# Nanobody variants against an Arcobacteraceae cold-shock protein

The target is a cold-shock protein from Arcobacteraceae: MSNRYNGTVKWFNNEKGFGFIQLEDGTKDIFVHYREVNNTGYERVSLDENQKVSFLIGNNEKGDFAQDVEKI

The starting nanobody, numbered sequentially rather than by an antibody scheme: ELQLVESGGGLVQAGGSLTVSCAASGSISGMDSMGWSRQAPGKERELVAEIDSDGGTYYADTVKGRFTISRDNAKNTLYLQMNSLKPEDTAMYYCAALFIYWASKTDTEYWGQGTQVTVSG

Co-folded model of the target and the binder:
Amino acid sequence: MSNRYNGTVKWFNNEKGFGFIQLEDGTKDIFVHYREVNNTGYERVSLDENQKVSFLIGNNEKGDFAQDVEKI
Amino acid sequence: ELQLVESGGGLVQAGGSLTVSCAASGSISGMDSMGWSRQAPGKERELVAEIDSDGGTYYADTVKGRFTISRDNAKNTLYLQMNSLKPEDTAMYYCAALFIYWASKTDTEYWGQGTQVTVSG
């Protein structure tokens, strides 16, 4: 089973479709793209500053990114 | 600084097809997203199509099924294939690229000067 993390949206730019989530433990900020926010996958879904979320973490050459993001 | 130059615009009959291209002065493989926006006279600029670094695409409802975005990282070129063109597609078409600096949580947008597409009939 994959581990889900909790965090709080630090900010999300609705026009550009990306933002950052602060991990609950405060250790780092995690990149999030609108396509990972679980609503429709292809629609421009928005997140609000201070929104509580749960998510999986993936990694690529730029760093960690949020996957399967759910509002909680 | 990355420069984007659009080409391929022109006059086309309704129902016709046109491909517009966007040539980049450097590598586009690292861009978090690239896309096409359009602006018709008297209207706000609107996002038409977008492709992200993983190949995921977005299309505005007004163009779904008619337009296809693609990019060729080897040629540093972004394309928009436009089929079944309508007079309401008449606009200046702009290429854009977004590079996100994850560590500083900042971004840079690059924009071209646009290429005019005019659909008559």

All structures and outcomes here come from comparing computed predictions, not from measurements.

## 1. Asp32Ser, Gly56Glu and Asp107Leu

The binder's Asp32, in CDR1, forms a salt bridge with target Lys62, and Gly56, in CDR2, grazes target Arg35. In CDR3, Asp107 pairs with target Lys16 and lies against Phe18.

With all three changes, the binder is predicted to be a much weaker hit than the starting design, which remains the running best. No reliable pose emerges. Removing two salt bridges is a plausible cause, but the changes cannot be judged separately.

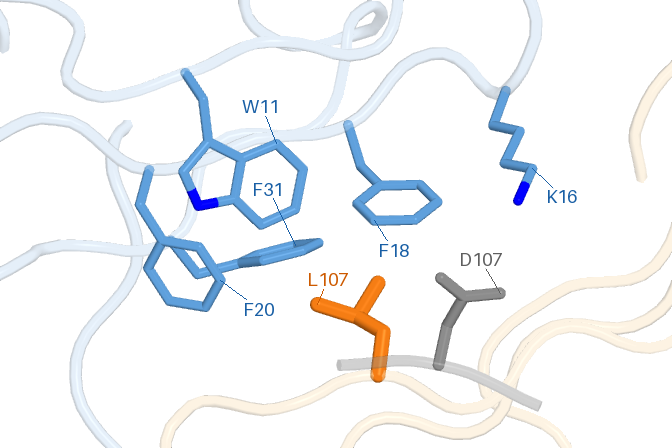
Asp107Leu, with the old side chain in gray, the new one in orange, and target residues including Lys16 and Phe18 in blue. Throughout, dashed lines are the polar contacts of just the one model drawn; the text counts only contacts that most of the models share.

## 2. Trp102Asp

Trp102, in CDR3, rests on the target's Phe20, Phe31 and Phe65, as well as Asn60, Lys62 and Gly63.

The predicted outcome is a large loss of binding, and the binder can no longer be placed with confidence. A short, charged side chain is probably costly to bury among three phenylalanines.

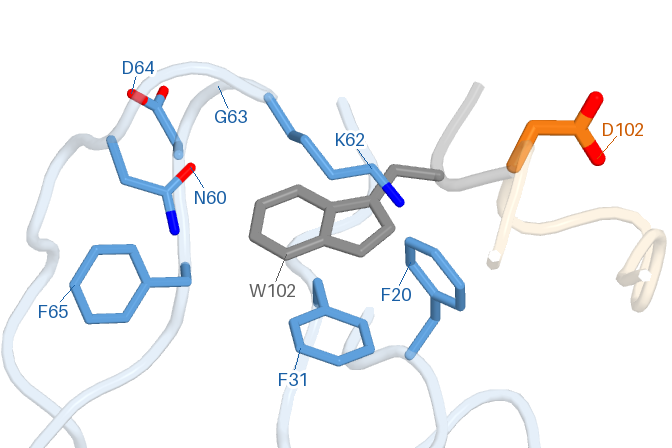
Trp102Asp beside target Phe20, Phe31, Lys62 and Phe65.

## 3. Lys105Gln

Lys105, in CDR3, lies across target Trp11 and Phe20 and forms a salt bridge with Asp29, but it also sits close to the target's positively charged Lys10.

The change greatly helps predicted binding, and this variant becomes the running best. Gln105 keeps both aromatic contacts and hydrogen-bonds to target Lys10, Trp11 and Asp29. A neutral amide can both donate and accept hydrogen bonds, so it likely satisfies both charged neighbours without repelling either. In CDR2, Thr57 gains a backbone hydrogen bond to target Arg35, and Tyr58 settles against target Arg44.

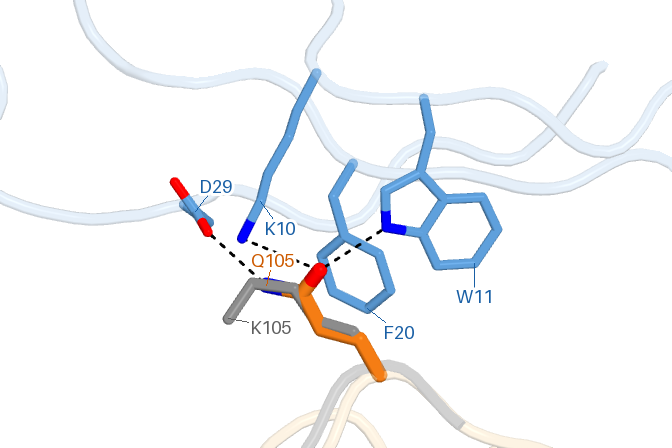
Lys105Gln among target Lys10, Trp11, Phe20 and Asp29.

## 4. Ile100Leu

Ile100, in CDR3, contacts target Phe18 and Phe31 and makes a backbone hydrogen bond to Lys62.

With leucine in place, the binder is expected to hold the target far more loosely. Leu100 keeps the same partners, so the local contacts do not explain the drop. Elsewhere, the new contacts of binder Thr57 and Tyr58 disappear, while Phe99 meets target Lys62 and Glu109 pairs with target Lys16. Perhaps the different branching shifts how the binder sits.

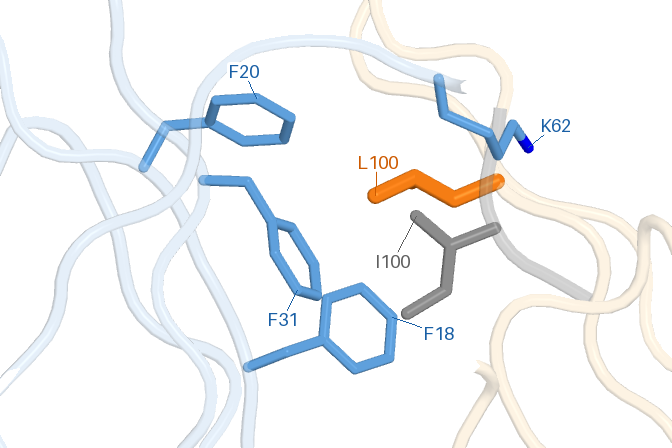
Ile100Leu with target Phe18, Phe20, Phe31 and Lys62.

## 5. Thr57Trp

Thr57, in CDR2, reaches target Arg35 through a backbone hydrogen bond.

The Thr57Trp variant is predicted to bind about equally well, so the running best stands. The hydrogen bond survives, as a backbone interaction often can, and the indole adds a contact with target Tyr42 that apparently brings little net benefit.

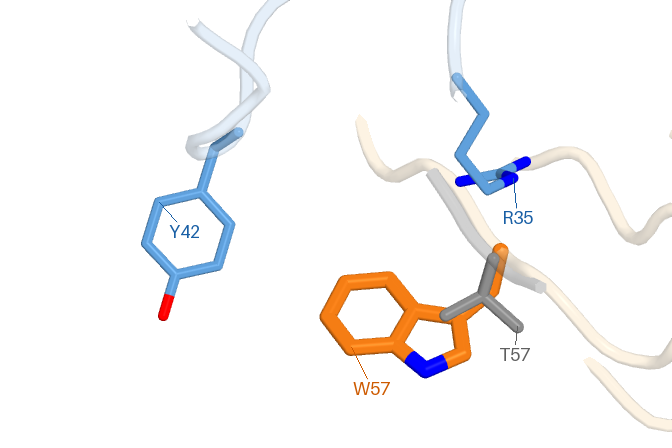
Thr57Trp near target Arg35 and Tyr42.

## 6. Gln105Tyr

The binder's Gln105 hydrogen-bonds to target Lys10, Trp11 and Asp29 while lying on Trp11 and Phe20.

Tyrosine here gives a much weaker predicted hit than the running best, with no dependable pose. The rigid ring is probably too bulky for the site and unable to reproduce the amide's hydrogen bonds.

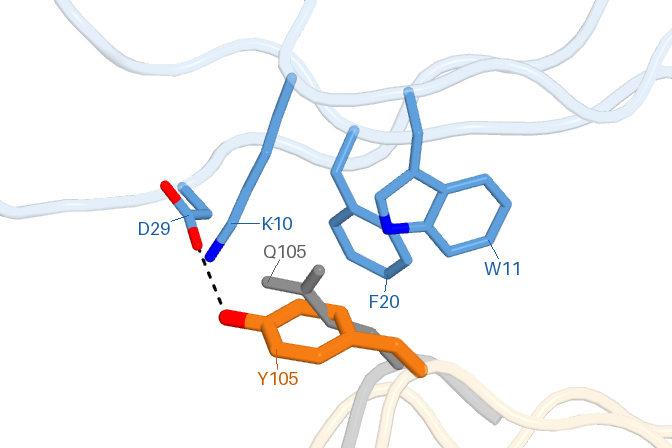
Gln105Tyr with target Lys10, Trp11, Phe20 and Asp29.

## 7. Trp102Ile, Ala103Glu and Gln105Glu

All three changes fall in CDR3. Trp102 covers target Phe20, Phe31, Lys62, Gly63 and Phe65; Ala103 has no consistent partner; and Gln105 links target Lys10, Trp11 and Asp29.

The computed outcome is a loss of binding. Ile102 keeps target Phe20, Phe31 and Lys62 but gives up the rest, and Glu103 remains unengaged. Glu105 gains a salt bridge with target Lys10 but brings negative charge close to Asp29. That repulsion and the reduced packing may both contribute.

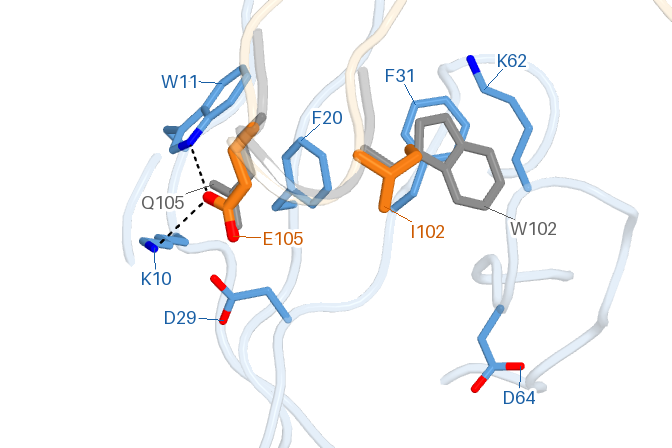
Gln105Glu and Trp102Ile with target Lys10, Trp11, Phe20, Asp29, Phe31 and Lys62.

## 8. Gly56Lys

Gly56, in CDR2, makes only glancing contact with target Arg35.

Lysine at this position hurts modelled binding. Both Lys56 and binder Asp52 now lie against target Arg35, but the added contact may be outweighed by bringing positive charges together or by losing glycine's backbone freedom.

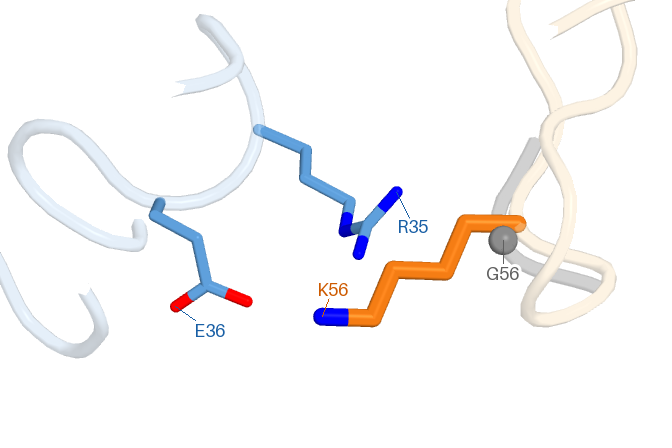
Gly56Lys near target Arg35 and Glu36.

## 9. Asp52Phe

Asp52, also in CDR2, forms a salt bridge with Arg35 in a helical part of the target.

Once phenylalanine replaces it, the binder is predicted to bind more tightly, making this the running best. The ring spreads over target His33, Tyr34 and Arg35, while binder Asp54 takes over the salt bridge. Gaining surface while keeping a charge pair likely explains the result, even though binder Thr57 loses its bond to target Arg35 and Leu98 its contact with target Lys16.

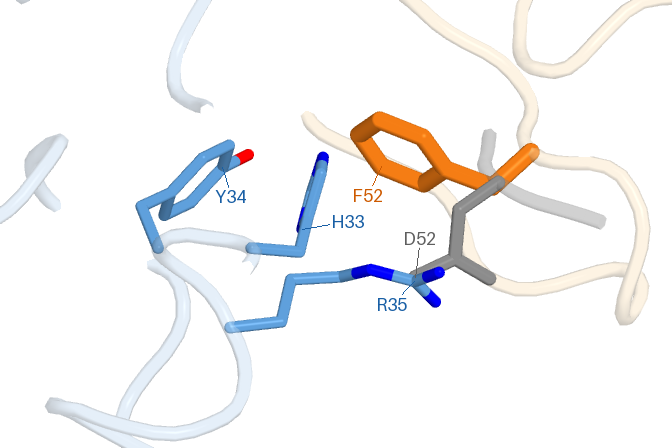
Asp52Phe with target His33, Tyr34 and Arg35.

## 10. Ser33Thr, Trp102Pro and Thr106Ser

Neither Ser33, in CDR1, nor Thr106, in CDR3, touches the target consistently. Trp102 spans target Phe20, Phe31 and the stretch from Lys62 to Phe65.

This variant is predicted to bind better, and all three changes pass into the running best. Pro102 retains only target Lys62, while Thr33 brushes target His33 and Ser106 brushes target Phe18. Framework Leu47 now meets target Arg44, and Leu98 regains target Lys16. These contacts do not readily explain a gain when so much aromatic packing is lost. Proline may stiffen CDR3 in a useful shape, but no single change can take the credit.

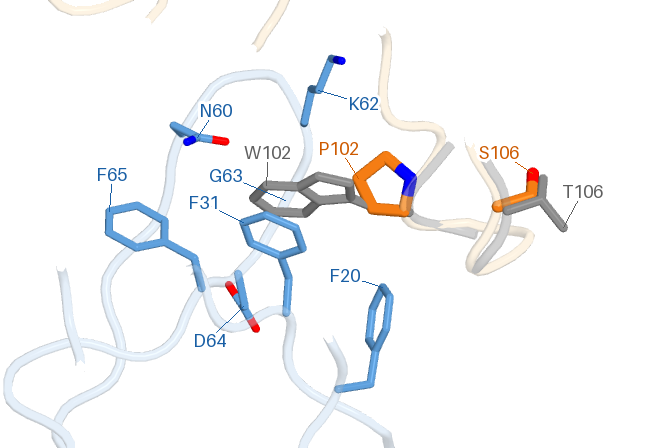
Trp102Pro and Thr106Ser with target Phe20, Phe31, Lys62 and Phe65.

## 11. Phe52Asp

This change restores the original aspartate where the binder's Phe52 covers target His33, Tyr34 and Arg35.

The resulting binder is a far weaker predicted hit than the running best. Asp52 takes the salt bridge with target Arg35 back from binder Asp54, and Thr57 recovers its backbone bond, but Leu47 leaves target Arg44. This supports the idea that ring packing matters more here than a charge a neighbour can supply.

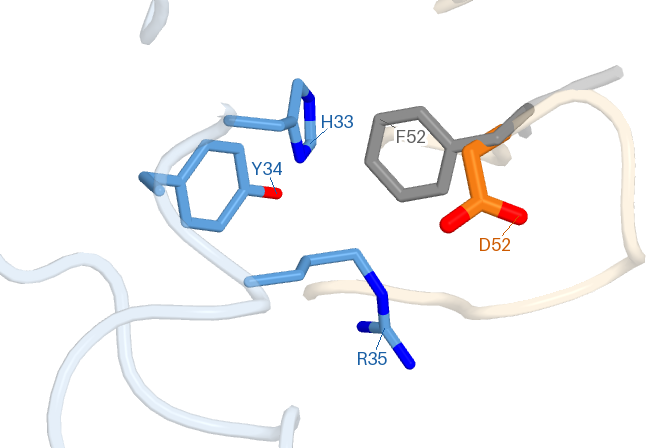
Phe52Asp beside target His33, Tyr34 and Arg35.

## 12. Leu98Glu

Leu98, in CDR3, nestles against target Lys16 and Phe18.

The outcome is a large loss of predicted binding. Glu98 still touches target Phe18 but loses Lys16 instead of pairing with it, while binder Phe99 picks up target Lys62. An unpaired carboxylate against an aromatic ring is the likely penalty.

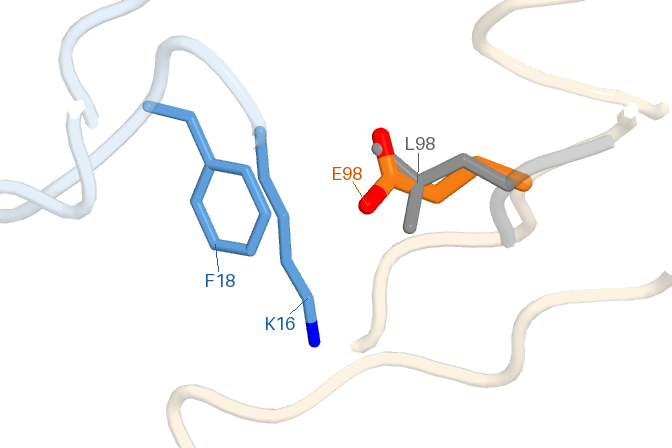
Leu98Glu with target Lys16 and Phe18.

## 13. Tyr58Phe

Tyr58, in CDR2, leans on target Arg44.

Removing its hydroxyl neither helps nor hurts computed binding, and the running best keeps tyrosine. Phe58 makes the same contact, suggesting that the ring does the work.

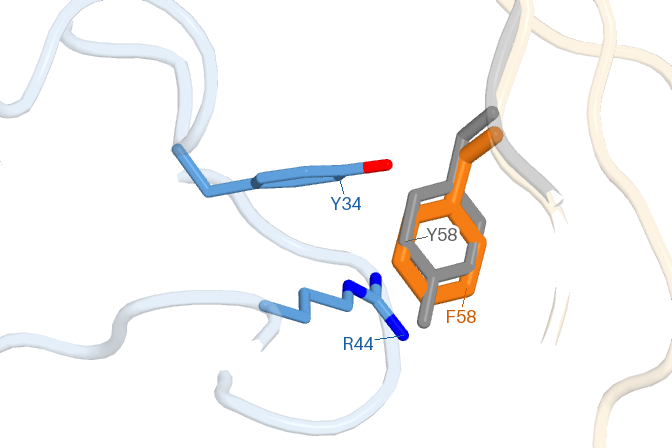
Tyr58Phe near target Tyr34 and Arg44.

## 14. Asp107Phe

The binder's Asp107 lies against target Lys16 and Phe18, forming a salt bridge with the lysine.

With phenylalanine there, the binder is expected to bind more loosely. Phe107 touches both residues but cannot form the salt bridge. Binder Glu109 pairs with target Lys16 instead, and Pro102 reaches target Phe20, yet these apparently fail to replace the original charge pair.

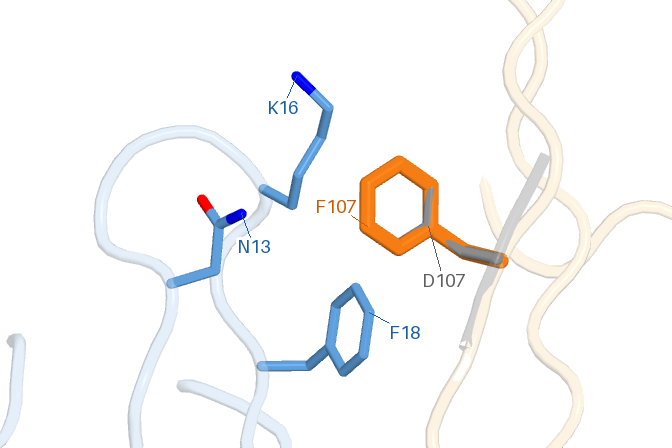
Asp107Phe with target Asn13, Lys16 and Phe18.

## 15. Glu109Gln

In the running best, Glu109, near the end of CDR3, only skims target Lys16.

The Glu109Gln variant is predicted to bind about equally and is not carried forward. Glutamine makes the same marginal contact, so this charge seems dispensable while binder Asp107 engages the lysine.

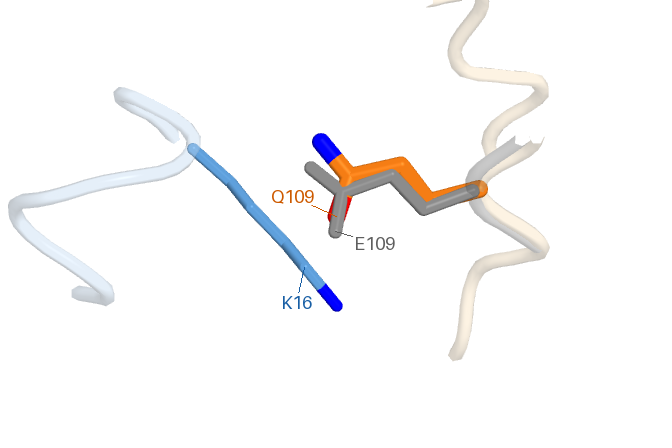
Glu109Gln near target Lys16.

## 16. Phe99Gln, Asp107Trp and Glu109Tyr

Within CDR3, Phe99 grazes target Lys62, Asp107 pairs with target Lys16 beside Phe18, and Glu109 lightly contacts that same Lys16.

Together the changes make a much weaker predicted hit than the running best, and the pose becomes uncertain. Replacing both acids near target Lys16 with bulky rings may leave it without a partner, although Phe99Gln could also contribute.

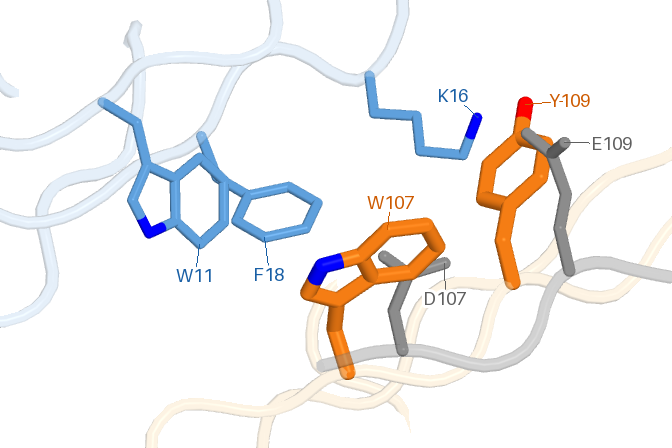
Asp107Trp and Glu109Tyr with target Trp11, Lys16 and Phe18.

## 17. Glu50Lys

Glu50, in CDR2, hydrogen-bonds to target Tyr34 and forms a salt bridge with Arg44.

The modelled outcome of reversing its charge is a large loss of binding. Lys50 loses both partners and makes only faint contact with target Glu15 and Lys16. Binder Leu47 and Tyr58 also leave target Arg44, while Phe99 meets target Lys62. Repulsion from the arginine probably displaces this side of the interface.

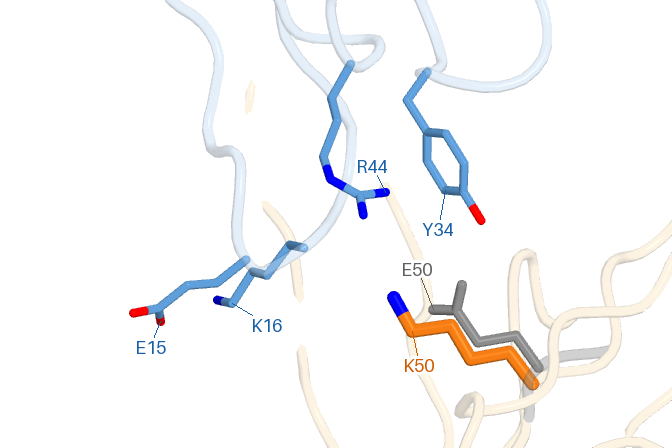
Glu50Lys with target Glu15, Lys16, Tyr34 and Arg44.

## The resulting design and the target's preferences

The overall best is variant 10, carrying Ser33Thr, Asp52Phe, Trp102Pro, Lys105Gln and Thr106Ser. Its interface is confidently modelled, and it is predicted to bind far better than the starting design.

Its sequence is: ELQLVESGGGLVQAGGSLTVSCAASGSISGMDTMGWSRQAPGKERELVAEIFSDGGTYYADTVKGRFTISRDNAKNTLYLQMNSLKPEDTAMYYCAALFIYPASQSDTEYWGQGTQVTVSG

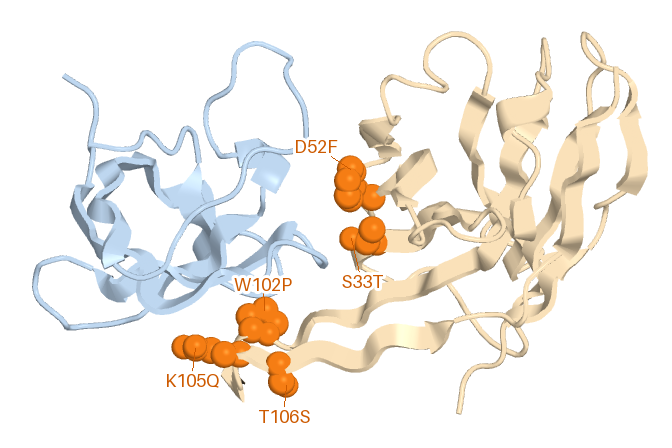
The whole final complex, with the target in pale blue, the binder in pale orange, and side chains that differ from the start as orange spheres.

In CDR3, the predictions favor aliphatic side chains on the target's exposed phenylalanines: leucine at binder position 98 and, specifically, isoleucine at 100. They favor a neutral glutamine at 105, between target Lys10 and Asp29, and an aspartate at 107 for target Lys16. Proline is accommodated at 102, though it is tested only alongside other changes.

In CDR2, they favor glutamate at 50 for target Tyr34 and Arg44, and phenylalanine at 52 over target His33 to Arg35, with binder Asp54 supplying the salt bridge. Either tyrosine or phenylalanine serves at 58, and positions 57 and 109 show some latitude. In CDR1, Asp32 retains its pairing with target Lys62, but its contribution is never isolated.

The predictions argue against acids at binder positions 52, 98 and 102, lysine at 50 or 56, charge or a bulky ring at 105, and trading the salt bridge at 107 for hydrophobic bulk.